# Nanobody design against a bacterial RelE/ParE family toxin

The target is a bacterial type II toxin-antitoxin system toxin of the RelE/ParE family.

Target sequence: MAWTTDYTDTALKQLRGLDKQSAKRILDFMDERVSGRDDPRAAGKALTGPLGGLWRYRVGDFRVICDIQDGALRVLVLQLGNRRDIYR

Starting nanobody (VHH), numbered sequentially along the chain: QVQLQESGGGLVQPGGSLRLSCAASGSISTIEIMGWYRQPPGKQREWVATITETGSPKYADSVKGRFAISRDNAKNTVYLQMNDLKPEDTAVYYCNAFENWRHSWGQGTQVTVSS

All structures here are computed models, so every effect on binding is a prediction rather than a measurement.

## Step 1: T50Y+T52N+S56Y

With these CDR2 substitutions, predicted affinity falls sharply, and the starting design remains the reference. In that design, binder Thr50 hydrogen-bonds to the backbone of target Gly52 and rests against target Leu54. Binder Thr52 meets target Leu78, while binder Ser56 grazes target Asp67 and Gln69. The variant cannot be placed reliably. The tyrosines may be too bulky, but no substitution is tested alone.

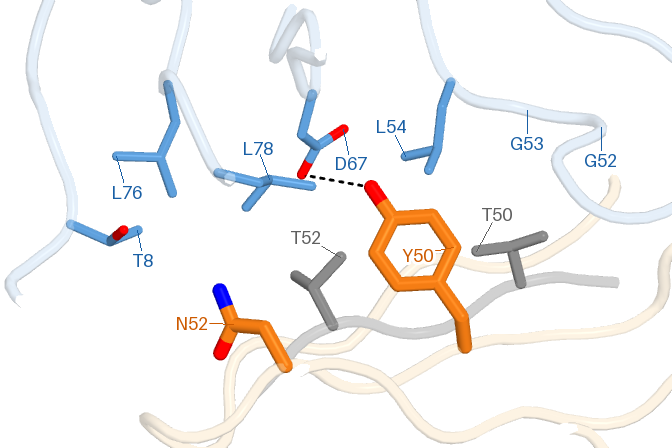
T50Y and T52N near target Gly52, Leu54 and Leu78, with old side chains in gray, new ones in orange and target residues in blue. Throughout, dashed lines are the polar contacts of just the one model drawn; a bond that most other predictions lack is treated as absent in the text.

## Step 2: E32Q+T52I

Predicted affinity rises, and this pair becomes the reference. In CDR1, binder Gln32 keeps the glutamate's hydrogen bond to target Thr8 and adds bonds to target Gln79 and the Leu78 backbone. An amide can donate as well as accept hydrogen bonds, which plausibly suits this strand. In CDR2, the more hydrophobic Ile52 retains the contact with target Leu78 and also reaches target Asp67. Either substitution, or both, could account for the gain.

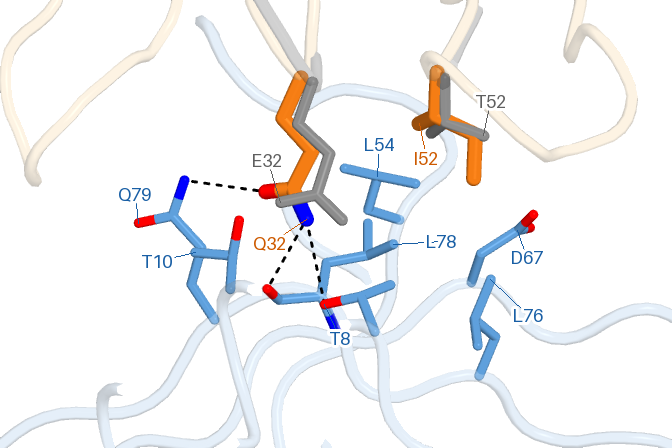
E32Q and T52I with target Thr8, Asp67, Leu78 and Gln79.

## Step 3: R102S

This CDR3 substitution leaves predicted affinity essentially unchanged and is not kept. Binder Arg102 lies near target Arg88, a pairing of like charges, whereas serine only brushes that residue. Any repulsion it relieves appears to matter little.

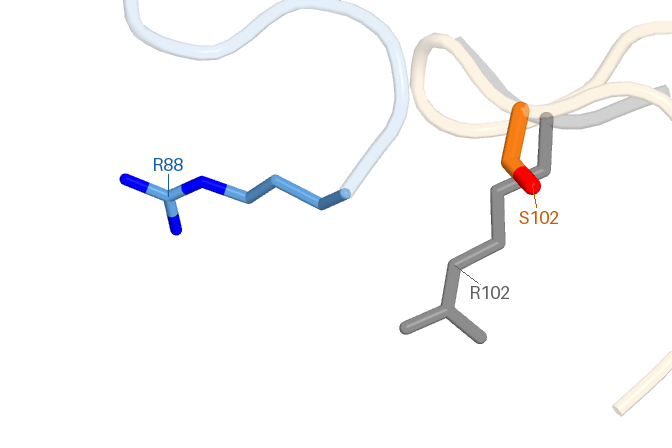
R102S beside target Arg88.

## Step 4: I33R+T50W+E99D

Predicted affinity falls far below the reference. Binder Ile33, in CDR1, normally sits against target Leu51, Leu54 and Leu78, so arginine brings a charge to a hydrophobic patch. Tryptophan replaces the small binder Thr50 that bonds to target Gly52, and binder Glu99 in CDR3 had only a marginal contact with target Gln79. The variant has no dependable binding mode, so burial of charge and crowding remain conjectures.

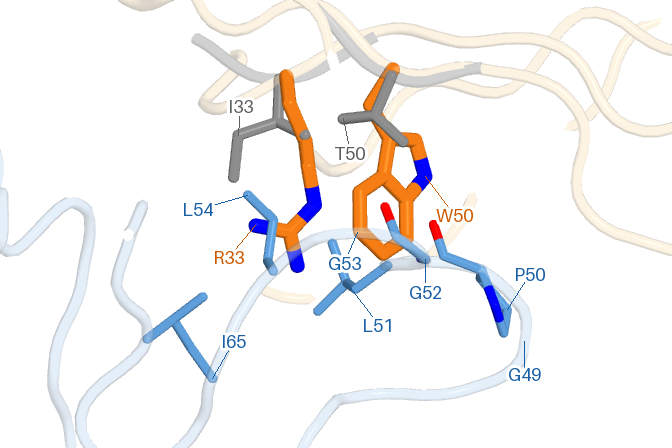
I33R and T50W, with the variant laid onto the reference pose, near target Leu51, Gly52 and Leu54.

## Step 5: Q32T+T54N+G55N

Here predicted affinity falls, and the reference stands. The shorter binder Thr32 loses the glutamine's hydrogen bonds and only skims target Thr8 and Leu78. In CDR2, binder Thr54 and Gly55 had faint contacts, and the asparagines hold none consistently. Elsewhere, gains such as a bond from binder Ser56 to target Asp67 accompany lost contacts with target Pro50 and Leu51. Position 32 is a likely contributor, though it is not isolated.

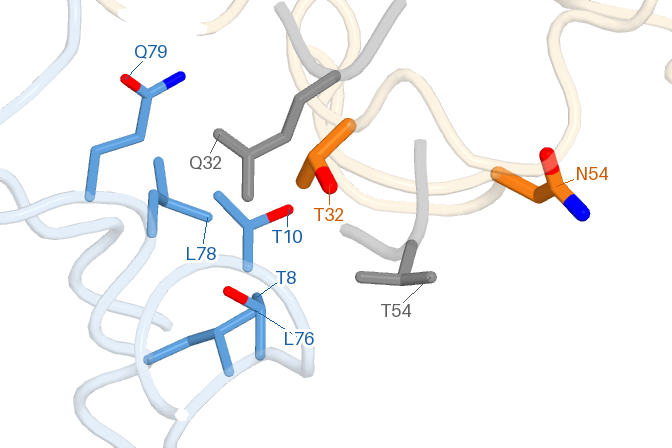
Q32T and T54N near target Thr8, Leu76, Leu78 and Gln79.

## Step 6: Q32I

On its own, this substitution makes predicted affinity fall steeply. Binder Ile32 lies against target Thr10 and Leu78, but its side chain cannot replace the glutamine's hydrogen bonds to target Thr8, Gln79 and the Leu78 backbone. The site seems to need polar partners more than added hydrophobic surface, and Gln32 stays.

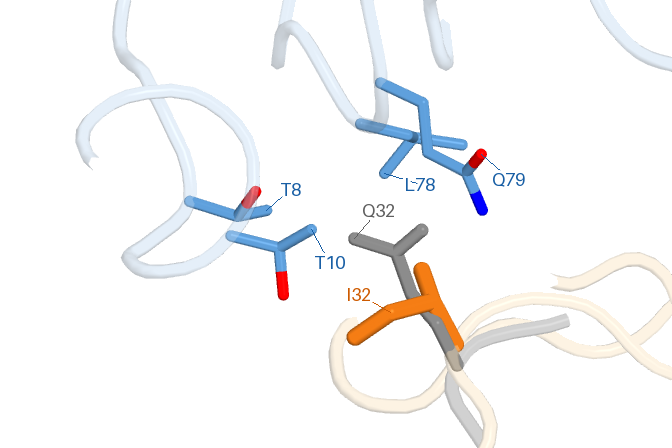
Q32I among target Thr8, Thr10, Leu78 and Gln79.

## Step 7: K58L

Predicted affinity falls with leucine at this CDR2 position. Binder Lys58 forms a salt bridge with target Asp67, hydrogen-bonds to the target Ile68 backbone and lies over target Gly53. Leucine preserves only the Gly53 contact, which suggests that the charged tip is what matters. Lysine is retained.

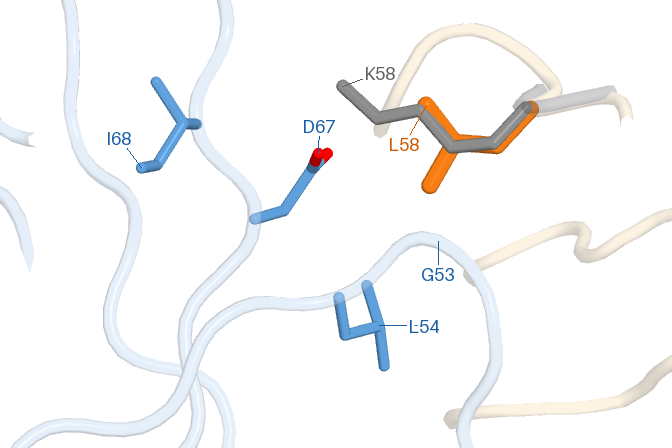
K58L with target Gly53, Asp67 and Ile68.

## Step 8: T50Y+W101M+R102D

A large fall in predicted affinity rules out this combination. Binder Tyr50 trades the threonine's bond to target Gly52 for bonds to target Asp67 and the Gly53 backbone. In CDR3, Met101 keeps the tryptophan's contacts with target Ile65, Gln79, Leu80 and Gly81 but misses Ile86, and Asp102 finds no lasting partner.

CDR3 gains backbone bonds to target Gln79, yet binder Ile33 loses target Leu51 and Leu54, and binder Ile52 loses target Asp67. The new hydrogen bonds may come at the cost of a disturbed hydrophobic fit.

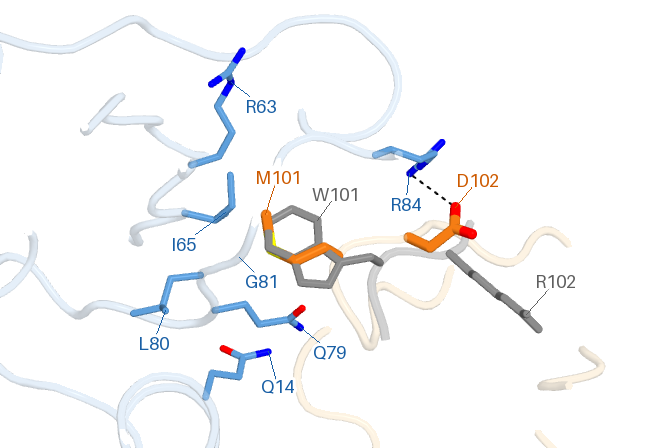
W101M and R102D near target Ile65, Gln79, Leu80 and Gly81.

## Step 9: I33L+N96Y+F98L

Predicted affinity falls heavily, so none of these is carried forward. In the reference, binder Ile33 meets the target's leucine patch. In CDR3, binder Phe98 contacts target Leu51 and Gln79, and binder Asn96 is just within reach of target Pro50. All the replacements offer hydrophobic surface, so shape may be the problem, but the modeled pose is too uncertain to tell.

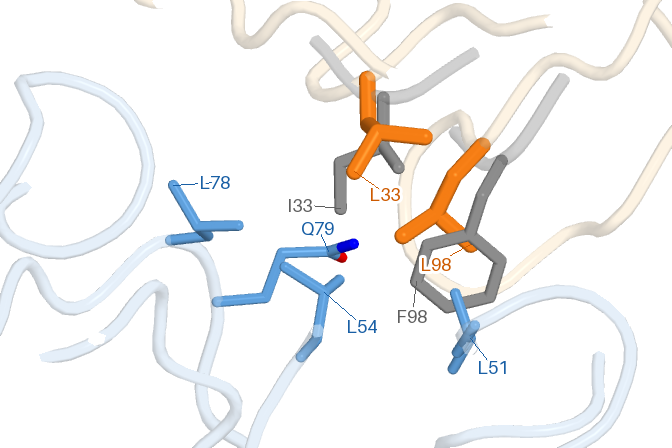
I33L and F98L near target Leu51, Leu54, Leu78 and Gln79.

## Step 10: N96V+F98L+R102D

This CDR3 set also makes predicted affinity fall and is dropped. Binder Val96 meets target Pro50 more fully than asparagine did, but binder Leu98 keeps only target Leu51 and loses Gln79. Binder Asp102 forms no stable salt bridge with target Arg88, and binder His103 slips off target Leu51. Losing the broad ring at 98 may outweigh the gain at 96.

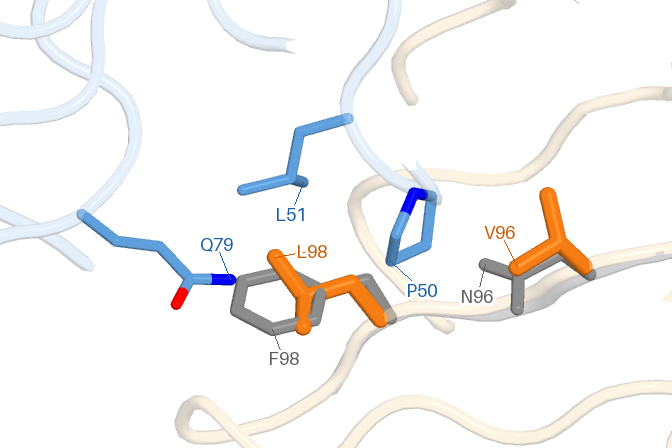
F98L and N96V with target Pro50, Leu51 and Gln79.

## Step 11: I33E+T50I

Predicted affinity falls a long way, and the reference is unchanged. Glutamate puts a charge where binder Ile33 met the target leucines, while isoleucine at binder position 50 lacks a hydroxyl for the target Gly52 backbone. Either could be costly, but no trustworthy pose emerges to distinguish them.

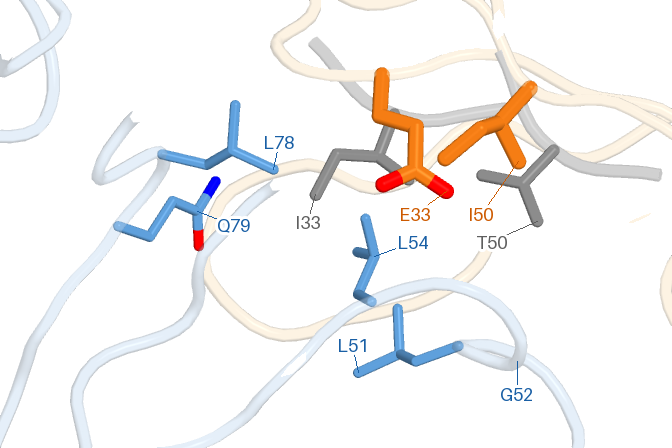
I33E and T50I near target Leu51, Gly52, Leu54 and Leu78.

## Step 12: H103P

Predicted affinity rises, and this CDR3 proline joins the reference. Binder His103 touched target Pro50 and Leu51, whereas proline touches only Pro50. Binder Phe98 now also reaches target Pro50 and binder Ser56 bonds to target Asp67, although binder Trp101 loses target Gly81. The proline's own contacts do not explain the gain, which may come from its restriction of the loop backbone.

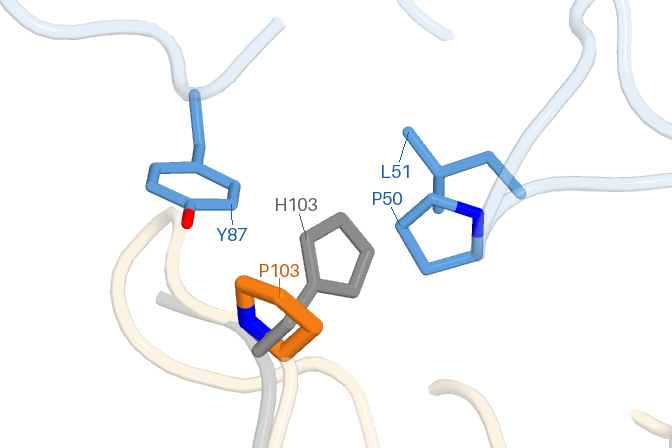
H103P beside target Pro50 and Leu51.

## Step 13: T54V+S56N+W101F

Against the new reference, predicted affinity falls, and the set is not kept. Binder Val54 makes glancing contacts with target Asp67, Gln69 and Leu76, where threonine had nothing steady. Binder Asn56 loses the serine's bond to target Asp67. Binder Phe101 gives up target Ile65, keeps Gln79, Leu80 and Ile86, and gains Gly81 and a backbone bond to Tyr87. The losses may outweigh the gains, but cannot be assigned to one substitution.

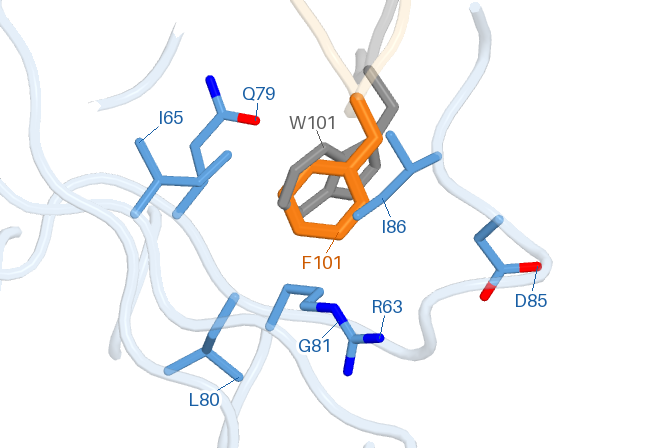
W101F with target Ile65, Gln79, Leu80, Gly81 and Ile86.

## Step 14: T54V+W101F

Predicted affinity falls for this pair too, so S56N is not required for a decline. Binder Val54 stays peripheral, near target Gln69 and Leu76. Binder Phe101 contacts target Gln14, Leu80 and Ile86, without the tryptophan's Ile65 and Gln79 contacts. Binder Thr50 gains target Leu54 and binder Phe98 exchanges target Pro50 for Tyr87, while binder Ser56 loses its bond to target Asp67. The smaller ring may sit less well in this proline-containing loop, and the reference holds.

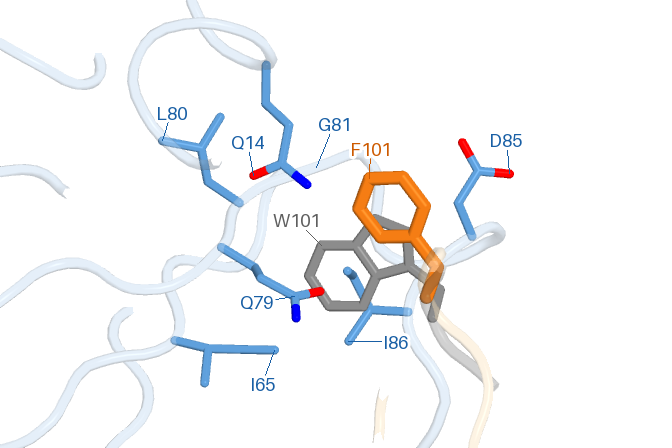
W101F near target Gln14, Ile65, Gln79, Leu80 and Ile86.

## Step 15: T50L

This single substitution brings a steep fall in predicted affinity. Binder Leu50 lies against target Gly53 and Leu54 but cannot hydrogen-bond to the Gly52 backbone. Contacts from binder Ile33 to target Leu51, Ser56 to target Asp67 and Phe98 to target Pro50 also disappear. A larger, nonpolar side chain seems to unsettle the surrounding interface, so Thr50 stays.

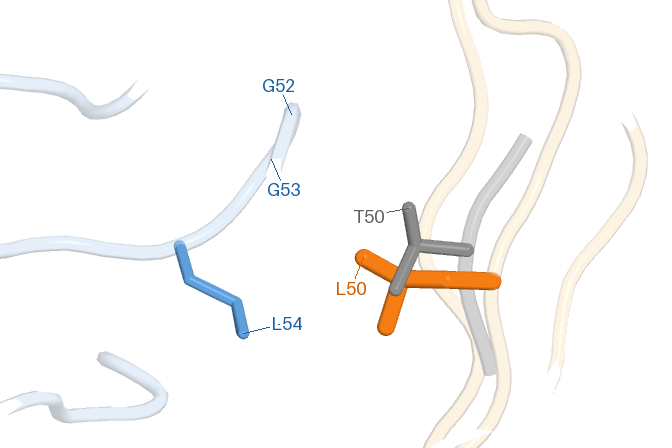
T50L against target Gly52, Gly53 and Leu54.

## Step 16: T54V+W101F+P103H

Predicted affinity rises, and this design becomes the reference. Binder Phe101 contacts target Arg63, Gln79, Leu80, Gly81 and Ile86, and the backbones of binder Phe98 and Phe101 both bond to target Gln79. The restored binder His103 meets target Leu51 in place of Pro50, while binder Val54 remains peripheral. Binder Gln32 gains target Thr10 and binder Thr50 gains target Leu54, although framework Tyr37 loses its bonds to the target Gly49 and Pro50 backbone.

The only difference from step 14 is residue 103. The models thus favor proline alongside binder Thr54 and Trp101, but histidine alongside Val54 and Phe101. Perhaps the less constrained loop lets phenylalanine settle against the target strand.

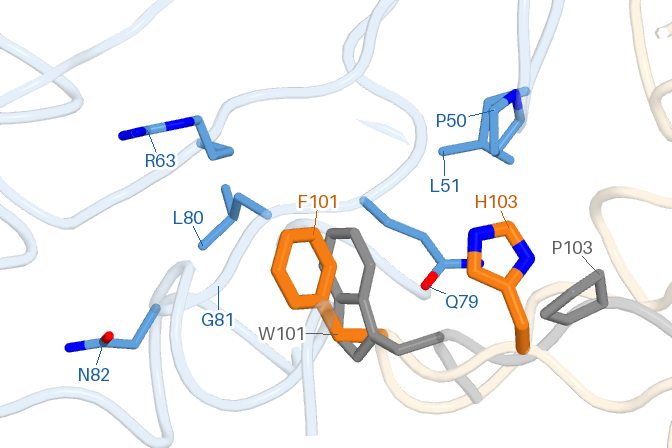
W101F and P103H with target Pro50, Leu51, Arg63, Gln79 and Leu80.

## Step 17: Q32R+I33F

With both CDR1 residues enlarged, predicted affinity falls sharply and the pair is discarded. Binder Gln32 had bonded to target Thr8, Gln79 and the Leu78 backbone, and binder Ile33 had fitted against target Leu54, Leu78 and Gln79. Bulkier side chains may overfill this area, though the variant cannot be positioned with confidence.

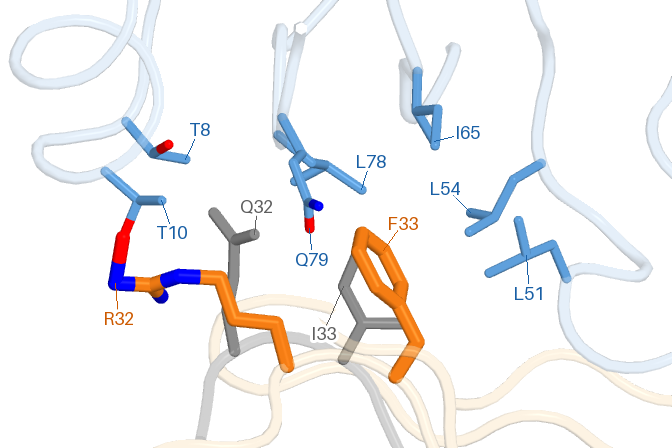
I33F and Q32R near target Thr8, Leu54, Leu78 and Gln79.

## Step 18: T50S

Even this conservative substitution makes predicted affinity fall far below the reference. Binder Ser50 retains a hydroxyl, yet loses both the bond to target Gly52 and the contact with target Leu54. Binder Phe98 and Phe101 gain target Ile65 and binder Tyr37 regains its bond to target Pro50, but Phe98 loses its bond to target Gln79 and Phe101 leaves target Arg63. Threonine's methyl group probably both fills space and orients the hydroxyl, so it is kept.

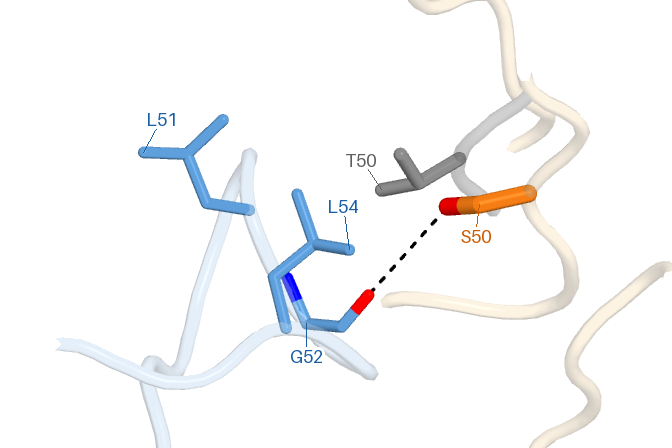
T50S near target Leu51, Gly52 and Leu54.

## Step 19: I33G+K58R

Predicted affinity falls steeply, leaving the reference in place. Glycine removes the binder side chain that met target Leu54, Leu78 and Gln79. Arginine preserves the charge of binder Lys58 and could in principle still pair with target Asp67. The loss at 33 is the likelier cause, but the pose is unreliable and arginine is never tested alone.

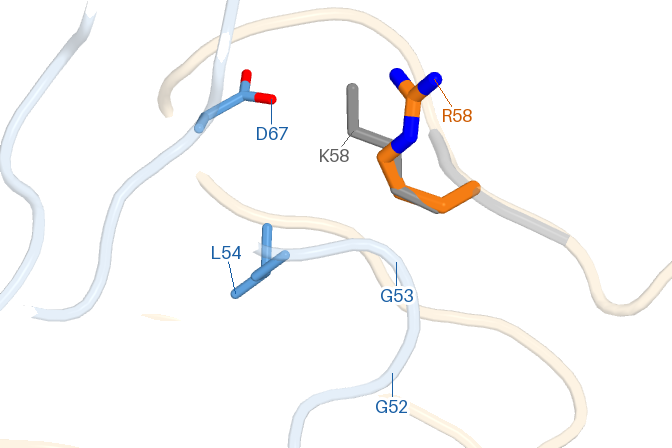
K58R, with the variant laid onto the reference pose, near target Gly53 and Asp67.

## Final design: E32Q+T52I+T54V+W101F

The best design overall comes from step 16. Its predicted affinity is far above that of the start, and its interface is modeled with confidence.

Final sequence: QVQLQESGGGLVQPGGSLRLSCAASGSISTIQIMGWYRQPPGKQREWVATIIEVGSPKYADSVKGRFAISRDNAKNTVYLQMNDLKPEDTAVYYCNAFENFRHSWGQGTQVTVSS

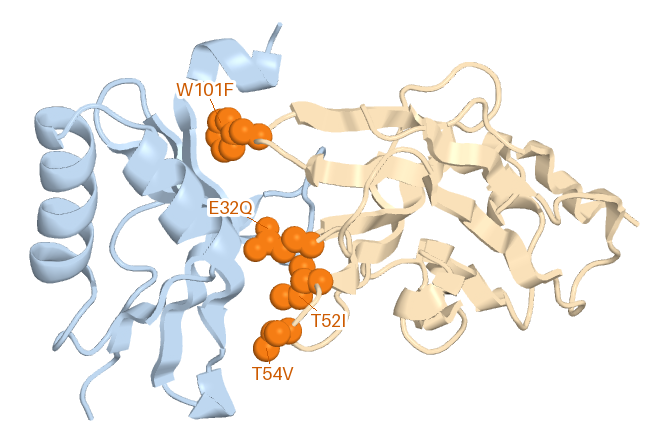
The final complex, with the target in pale blue, the binder in pale orange and side chains that differ from the start as orange spheres.

## What the predictions favor

The models favor hydrophobic cover for the target's leucines, flanked by well-placed polar groups. Binder Ile33 and Ile52 cover target Leu78, with Ile33 also on Leu54. Binder position 32 favors glutamine, which bonds to target Thr8, Gln79 and the Leu78 backbone. Position 50 favors threonine, which combines a bond to target Gly52 with contact to Leu54, and position 58 favors lysine opposite target Asp67. Framework Tyr37 and Trp47 hold the target stretch from Gly49 to Gly53.

In CDR3, the predictions favor aromatic residues at 98, against target Leu51 and Gln79, and at 101, against target Gln79, Leu80 and Ile86. Residues 101 and 103 are best evaluated together, while 102 tolerates serine.

The substitutions to avoid are isoleucine at 32, leucine at 58 and either a smaller or a bulkier residue at 50. Replacing Ile33 also looks risky: every such variant loses a reliable pose, although each carries other substitutions as well.